The target is the Rap1a immunity protein domain-containing protein from Mesorhizobium.

Target sequence: MKSFLISLLISTSFATGVHADTDMGRIKFTVAMLADVPILGDTCSVPAEKKAAASAMLYGIIEVHPDFAYIIDEVQAERLARPLTQKQETTYCPVLIRFLDSVLH

Starting nanobody (VHH), numbered sequentially like the target: QVQLVESGGGLVQAGGTLKLSCAASGSTSFIFVMAWYRQAPGKQRELVASIFLPFLKYYADSVKGRFTISKDNAENTLYLRMNSLKPEDTAVYYCKAVQFEGGRTKSYWGQGTQVTVSS

Predicted starting complex, target first:
Amino acid sequence: MKSFLISLLISTSFATGVHADTDMGRIKFTVAMLADVPILGDTCSVPAEKKAAASAMLYGIIEVHPDFAYIIDEVQAERLARPLTQKQETTYCPVLIRFLDSVLH
Amino acid sequence: QVQLVESGGGLVQAGGTLKLSCAASGSTSFIFVMAWYRQAPGKQRELVASIFLPFLKYYADSVKGRFTISKDNAENTLYLRMNSLKPEDTAVYYCKAVQFEGGRTKSYWGQGTQVTVSS
């Protein structure tokens, strides 16, 4: 749990290192990043069209993989328990935007 | 409205190969997930493989290494190549698409194509 969210804060190498035998890890990471959009999308100035597309992708993944819905709850609980500081948001928001550009192109 | 039409099913001997197709037509913009499911007689429909556009793929453990999902965006067609087929793969195979349109997510199913694997 905690290392998963730390990976979200740090992970340009995580995003670029994904291989076929880690597709499950890539899917779970994708769900976690998409689940952050309703929490931090406005803070990170994510355009409304990309917020809508991210929501559609998240719901589409969960409809096919309902067993991953717990990740949404974990992200929400983590952000509630340990909200990002403004400095952490400044570091994280470019990562979220770059991720969204990569998966929603 | 999205229409999905599966084809490519049939009778094949164990160890054989089939390639299923699912042609998508209609208002197909913003389809973000496509998947293959199957339903054997007396069993619940189960996920076989999925593709999250543009590139992430998932396979059920029972088919991993034998089945390959892919999509041709120019022809708007989803494929399932099935190698090393077993009698246990006998089922009706269904295509599913998940679309975001008008602020809502909507799912569509094809009518299915029968795959029968003989011993």
């Amino acid at each position: 749990m905690k290392s998963f969210l730390i990976s979200l804060l740090i992970s340009t190498s995580f995003a670029t290192g994904v291989h076929a035998d880690t597709d499950m890890g890539r899917i779970k990471f994708t769900v976690a990043m998409l689940a952050d959009v309703p929490i931090l999308g406005d803070t990170c100035s994510v355009p409304a069209e990309k917020k809508a597309a991210a929501s559609a992708m998240l719901y589409g993944i969960i409809e096919v993989h309902p067993d991953f819905a717990y990740i949404i709850d974990e992200v929400q609980a983590e952000r509630l328990a340990r909200p990002l500081t403004q400095k952490q948001e400044t570091t994280y928001c470019p990562v979220l935007i770059r991720f969204l550009d990569s998966v929603l192109h | 409205q999205v229409q999905l039409v599966e084809s490519g099913g049939g009778l094949v001997q164990a160890g054989g190969t089939l390639k299923l197709s699912c042609a998508a037509s209609g208002s197909t913009s913003f389809i973000f997930v496509m998947a293959w499911y199957r339903q054997a007689p007396g069993k619940q429909r189960e996920l076989v493989a999925s593709i999250f556009l543009p590139f992430l793929k998932y396979y059920a453990d029972s088919v991993k290494g034998r089945f390959t999902i892919s999509k041709d965006n120019a022809e708007n067609t989803l494929y399932l190549r099935m190698n090393s087929l077993k009698p246990e793969d006998t089922a009706v195979y269904y295509c599913k698409a998940v679309q975001f349109e008008g602020g809502r997510t909507k799912s569509y199913w094809g009518q299915g194509t029968q795959v029968t694997v003989s011993s």

All structures and binding effects here are computational predictions, not experimental measurements.

What happens when the binder takes the substitution S50→N in CDR2?

Predicted binding is weaker. In the starting design, which serves as the baseline, S50 forms a hydrogen bond with the target's H65, whereas the candidate cannot be placed reliably on the target. Asparagine can also form hydrogen bonds, but its longer side chain may not suit the spacing.

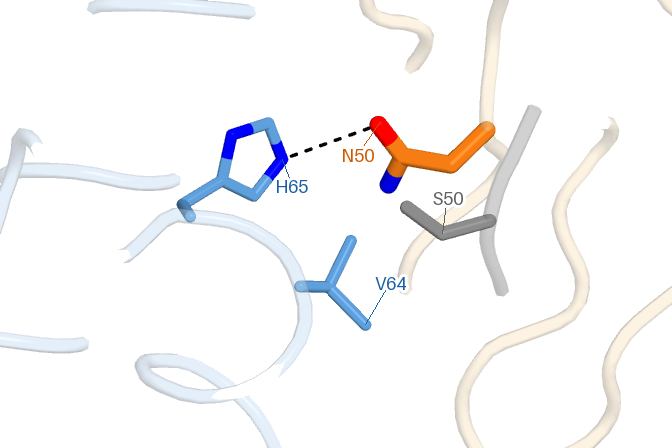
S50→N beside the target's V64 and H65, with the old side chain in gray, the new one in orange and target residues in blue. These views use one predicted model apiece and draw its polar contacts as dashes; a bond that most other predictions lack is treated as absent in the text.

How does V33→A in the binder's CDR1 fare?

The modelled interface deteriorates. V33 rests against the target's V64, and with alanine the binding arrangement becomes uncertain. A lone methyl group is probably too short to maintain this hydrophobic contact.

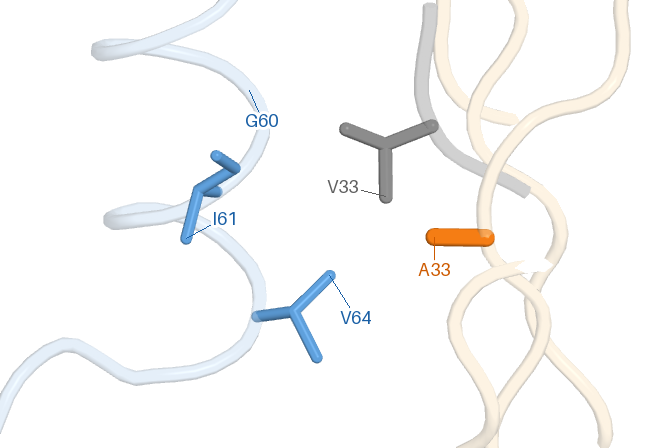
V33→A with the target's G60, I61 and V64.

What does V33→F do at the same position?

Computed binding goes down sharply. The candidate has no dependable placement, so the ring's contacts are unknown. Phenylalanine is hydrophobic like valine, but may be too broad and rigid for the space beside the target's V64.

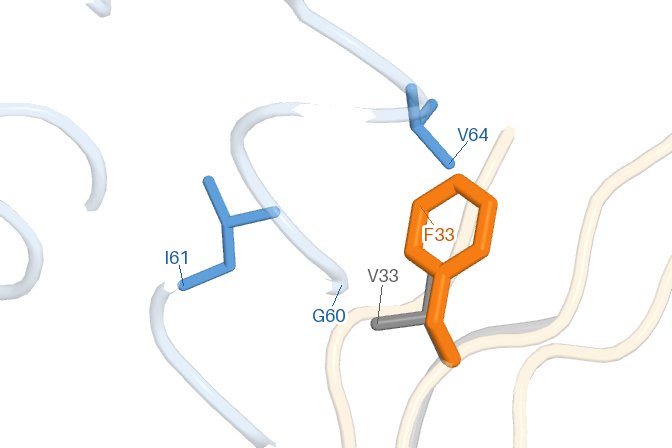
V33→F, laid onto the baseline's pose, with the target's G60, I61 and V64.

What is the effect of V98→R in the binder's CDR3?

It is expected to reduce affinity greatly. V98 lies against the target's G60, where the lack of a side chain lets the binder come close to the helix. With arginine the pose is unresolved, plausibly because a long, charged group is hard to accommodate there.

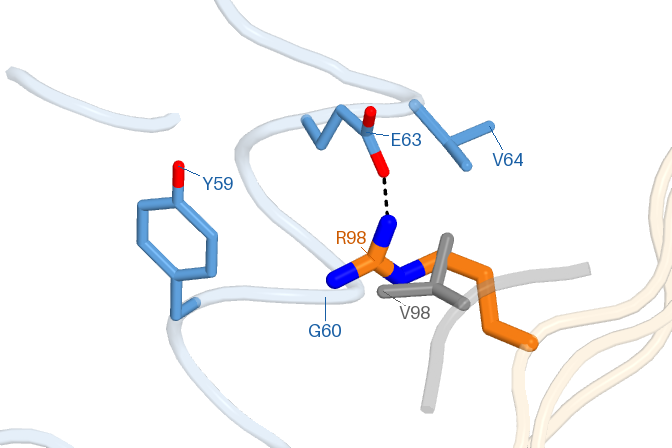
V98→R with the target's Y59, G60, E63 and V64.

How does the binder respond to V33→Q?

The modelled interaction gets much weaker. Valine's contact with the target's V64 gives way to an uncertain arrangement. Glutamine's amide needs hydrogen-bond partners, which a hydrocarbon side chain cannot supply, so polarity is a likely cause.

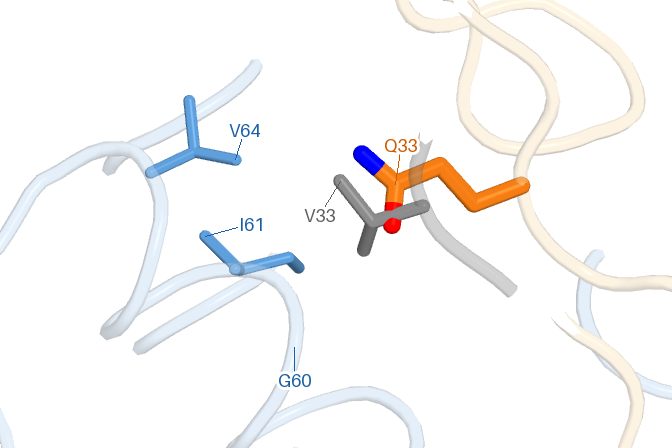
V33→Q with the target's G60, I61 and V64.

What comes of P54→S in the binder's CDR2?

Predicted binding is much stronger, and this candidate becomes the baseline. Neither proline nor serine makes lasting contact with the target, although the neighbouring binder residue F55 now reaches the target's K2 and L5. Proline restricts the backbone, so serine may let the loop settle into a more suitable shape.

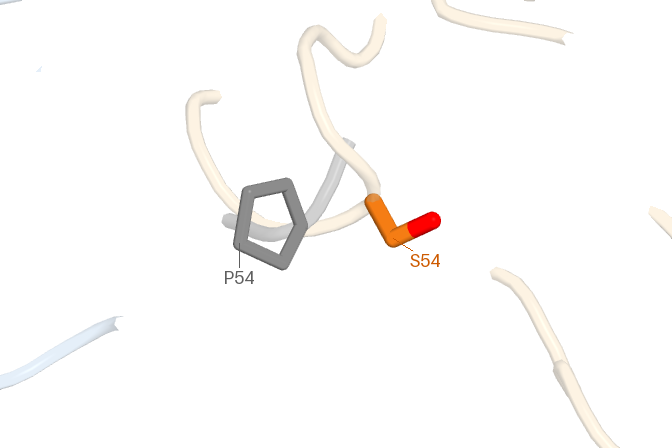
P54→S, with the old binder laid onto the new pose and no target residue near enough to draw.

With S54 in place, what does V33→L do to the binder?

The modelled interface improves, and L33 joins the baseline. Like valine, leucine sits against the target's V64. Nearby, the binder's F52 gains contact with the target's M57, and its K96 with V64. Meanwhile the binder's F55 leaves K2 and L5, and its V98 leaves G60, so those contacts appear dispensable.

Set beside alanine, phenylalanine and glutamine, leucine seems to offer a useful combination: it is nonpolar, reaches a little further than valine and is less bulky than a ring.

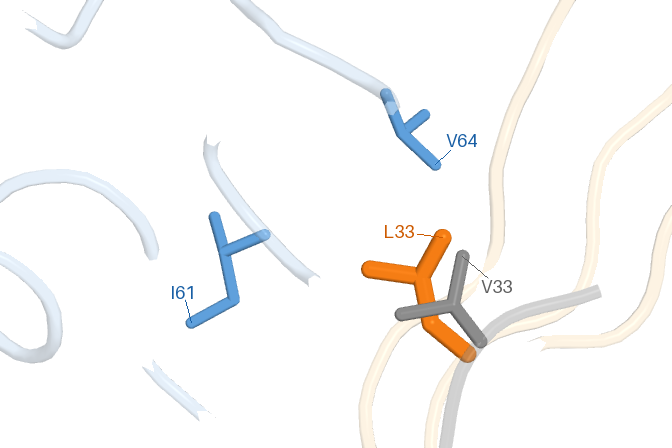
V33→L with the target's I61 and V64.

How does F32→L, next door in the binder's CDR1, turn out?

Computed binding goes down. F32 lies across the target's M57 and G60, while leucine only grazes M57 and V103. The binder's F100 shifts onto M57 and G60 and away from A53, its L53 loses the target's V103, and its K96 loses V64. A flat ring probably covers this stretch of helix better and helps hold the surrounding contacts in place.

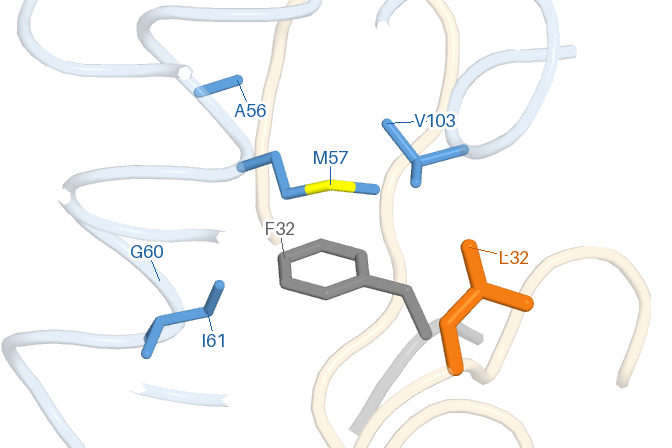
F32→L with the target's A56, M57, G60, I61 and V103.

What follows from the binder substitution Y59→T?

Predicted binding is essentially unchanged, so the baseline keeps tyrosine. Neither side chain at this CDR2 position touches the target consistently, which fits the lack of an effect.

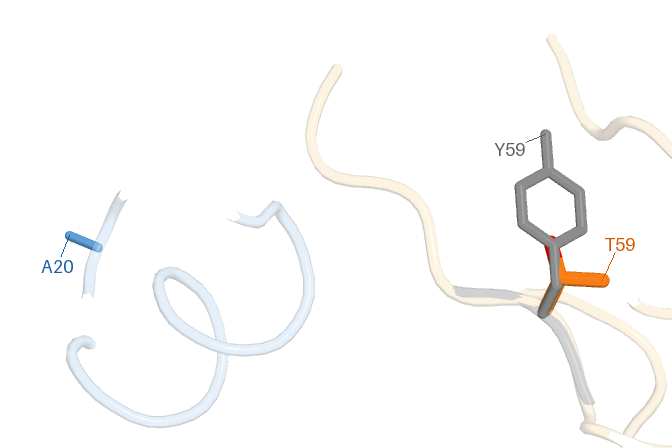
Y59→T with the target's A20.

What does K96→F in the binder's CDR3 bring?

The modelled interaction gets far weaker. K96 forms a salt bridge with the target's E63 and also leans on V64. Phenylalanine keeps the V64 contact but cannot pair with the carboxylate. The binder's T105 also comes away from the target's A56, while its F55 regains K2. The missing charge is the likeliest explanation, since E63 is left beside a hydrophobic ring without its positive partner.

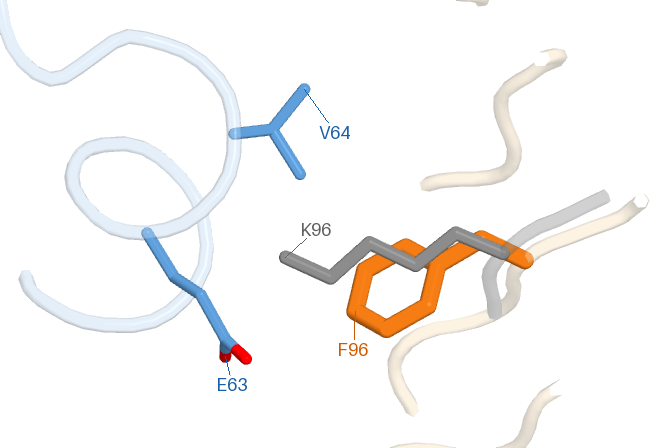
K96→F with the target's E63 and V64.

How does G103→S in the same binder loop fare?

It is expected to enhance affinity, and the baseline now carries S103 along with S54 and L33. Glycine has no persistent target contact, and serine merely brushes the target's A52 and A56. Elsewhere, the binder's Y58 gains the target's F68 and its F100 gains M57, though its T105 loses a hydrogen bond to the A56 backbone. With so little direct contact, the benefit may come from steadying CDR3, as serine allows fewer backbone conformations than glycine.

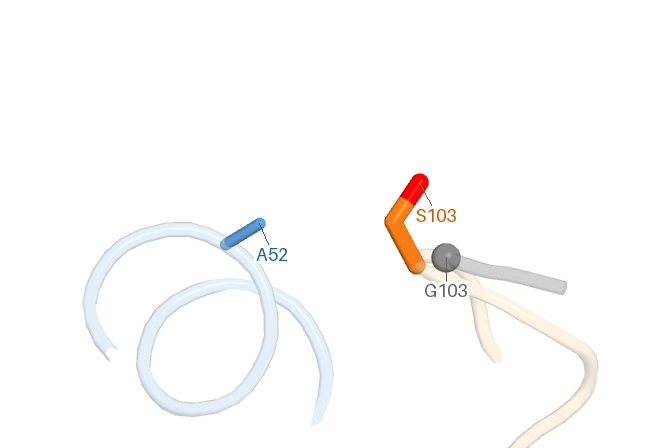
G103→S with the target's A52.

What happens with F52→R in the binder's CDR2?

The modelled interface deteriorates severely. F52 nestles among the target's I27, T30, M57 and I61, and the arginine candidate has no trustworthy pose. This largely hydrophobic patch suits an aromatic ring, whereas burying a charge in it would probably be costly.

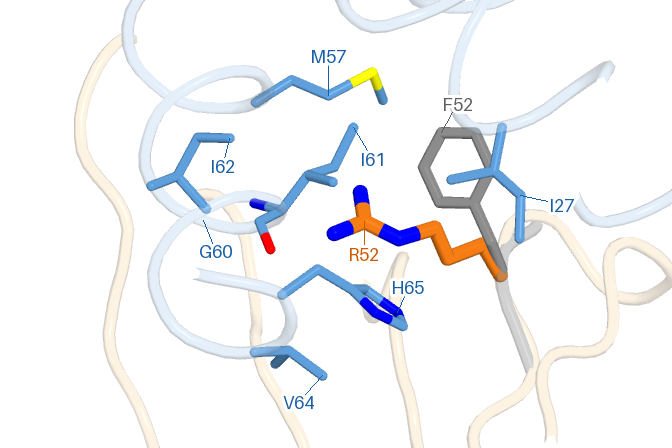
F52→R, laid onto the baseline's pose, with the target's I27, M57, G60, I61, I62, V64 and H65.

What is the result of F100→L in the binder's CDR3?

Computed binding stays about level, and the baseline retains F100. The ring spans the target's A53, A56 and M57, of which leucine keeps only A53. However, the binder's F30 picks up M57 and L104 and its S103 settles against A52, while its Y58 loses F68. These rearrangements may roughly cancel, with F30 covering some of the surface that the ring vacates.

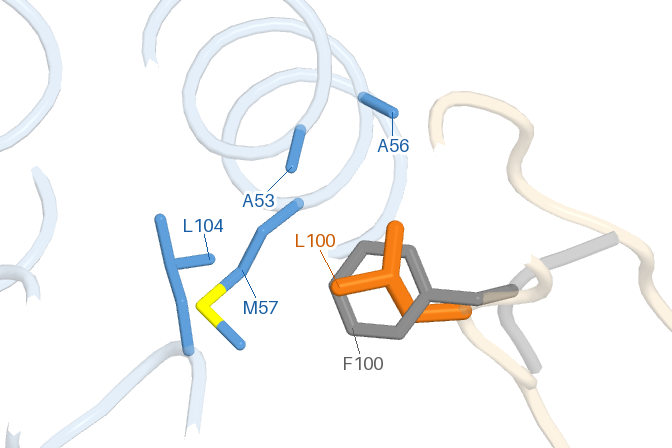
F100→L with the target's A53, A56, M57 and L104.

What does S54→L do in the binder's CDR2?

Predicted binding is weaker. Neither residue stays in touch with the target, so the contacts do not explain the drop. Since serine outranks both proline and leucine, the loop itself may prefer a small, polar residue here.

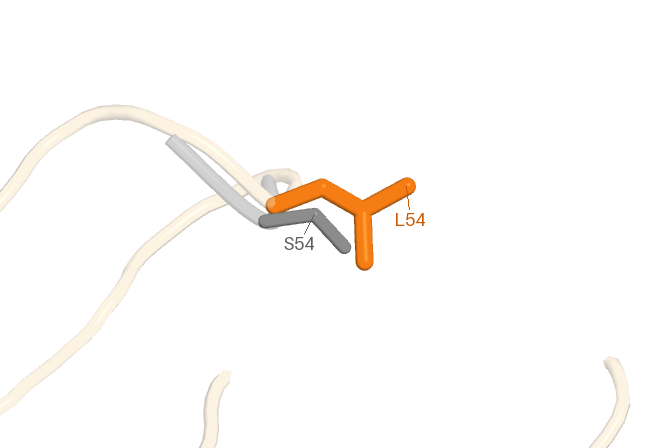
S54→L, with no target residue near enough to draw.

How does the binder take L33→P?

Computed binding goes down steeply. L33 sits against the target's V64, but with proline the complex cannot be modelled with confidence. Though nonpolar, proline has little reach and no backbone NH, so it may both give up the contact and distort the end of CDR1.

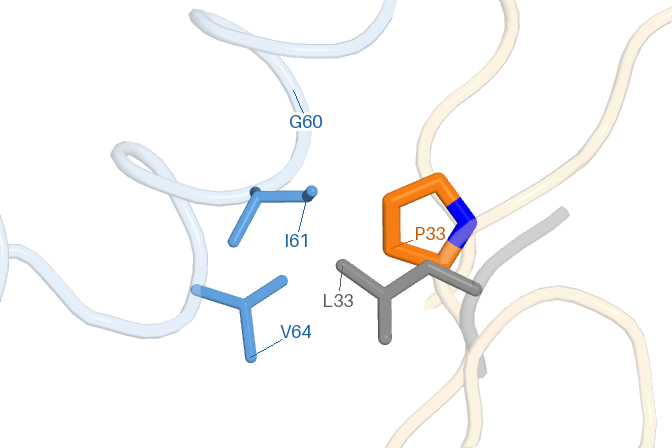
L33→P with the target's G60, I61 and V64.

What comes of the binder substitution S50→L?

It is expected to reduce affinity. Leucine touches the target's V64 and H65 but cannot keep serine's hydrogen bond to H65. The binder's Y58 forms a hydrogen bond to that histidine instead and loses its contact with F68. Together with the asparagine result, this suggests that the site favors a compact hydroxyl group over a larger side chain, polar or not.

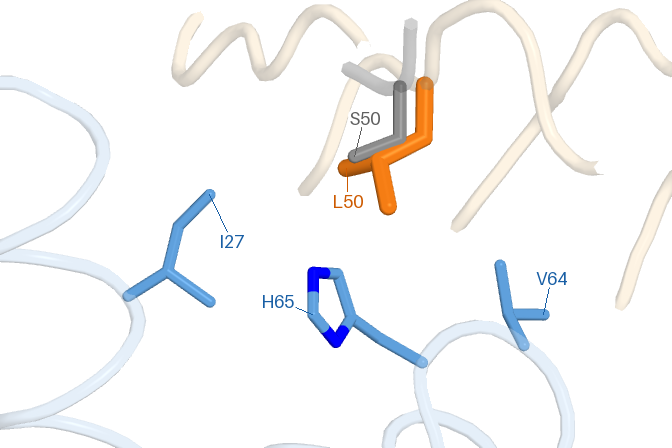
S50→L with the target's I27, V64 and H65.

What is the effect of K57→Y in the binder's CDR2?

The modelled interaction gets weaker. The hydrogen bond from this residue's backbone to the target's D23 survives, but the binder's Y58 loses the target's F68. Lysine's positive charge may also suit the acidic surroundings of D23, although no salt bridge is seen.

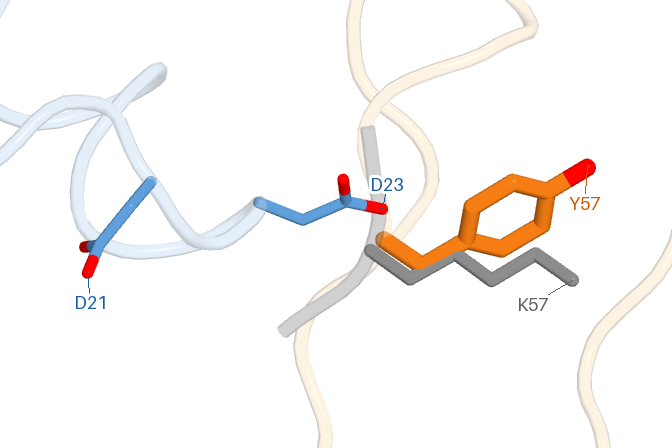
K57→Y with the target's D21 and D23.

Which design comes out best overall?

It is the baseline carrying V33→L, P54→S and G103→S. Its predicted binding is much stronger than the starting design's, and its interface is modelled with confidence.

Final sequence: QVQLVESGGGLVQAGGTLKLSCAASGSTSFIFLMAWYRQAPGKQRELVASIFLSFLKYYADSVKGRFTISKDNAENTLYLRMNSLKPEDTAVYYCKAVQFEGSRTKSYWGQGTQVTVSS

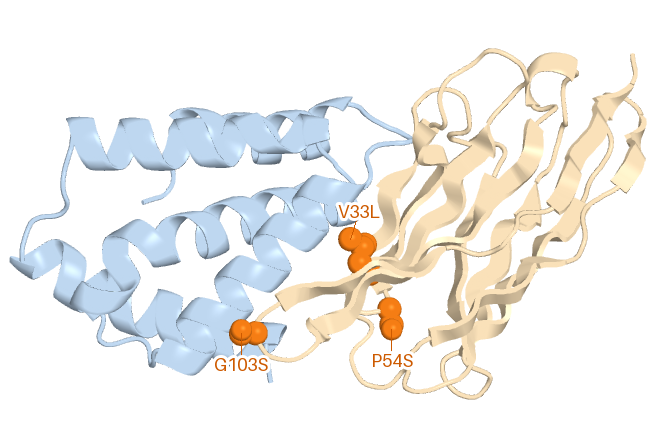
The whole final complex, with the target in pale blue, the binder in pale orange and the side chains that differ from the start as orange spheres.

What does this target want from a binder?

The predictions favor close hydrophobic packing against its helices. The binder's aromatic F52 fits among the target's I27, T30, M57 and I61, aromatic F32 covers M57 and G60, and medium-sized, aliphatic L33 meets V64. The binder's L47, L53, L56 and Y58 extend this surface, though they were not varied. Its F100 covers the target's A53, A56 and M57, but leucine is tolerated in its place.

The favored polar contacts are a positively charged K96 opposite the target's E63, supported by a hydrogen bond from the binder's S107, and a small hydroxyl at binder position 50 for the target's H65. Serine is also preferred at binder positions 54 and 103, probably for its influence on the loops, and lysine is preferred to tyrosine at 57.

In the binder, the predictions argue against arginine at 52 or 98, losing the ring at 32 or the charge at 96, larger residues at 50, and proline or leucine at 54. At position 33, they disfavor tiny, aromatic or polar side chains, as well as proline.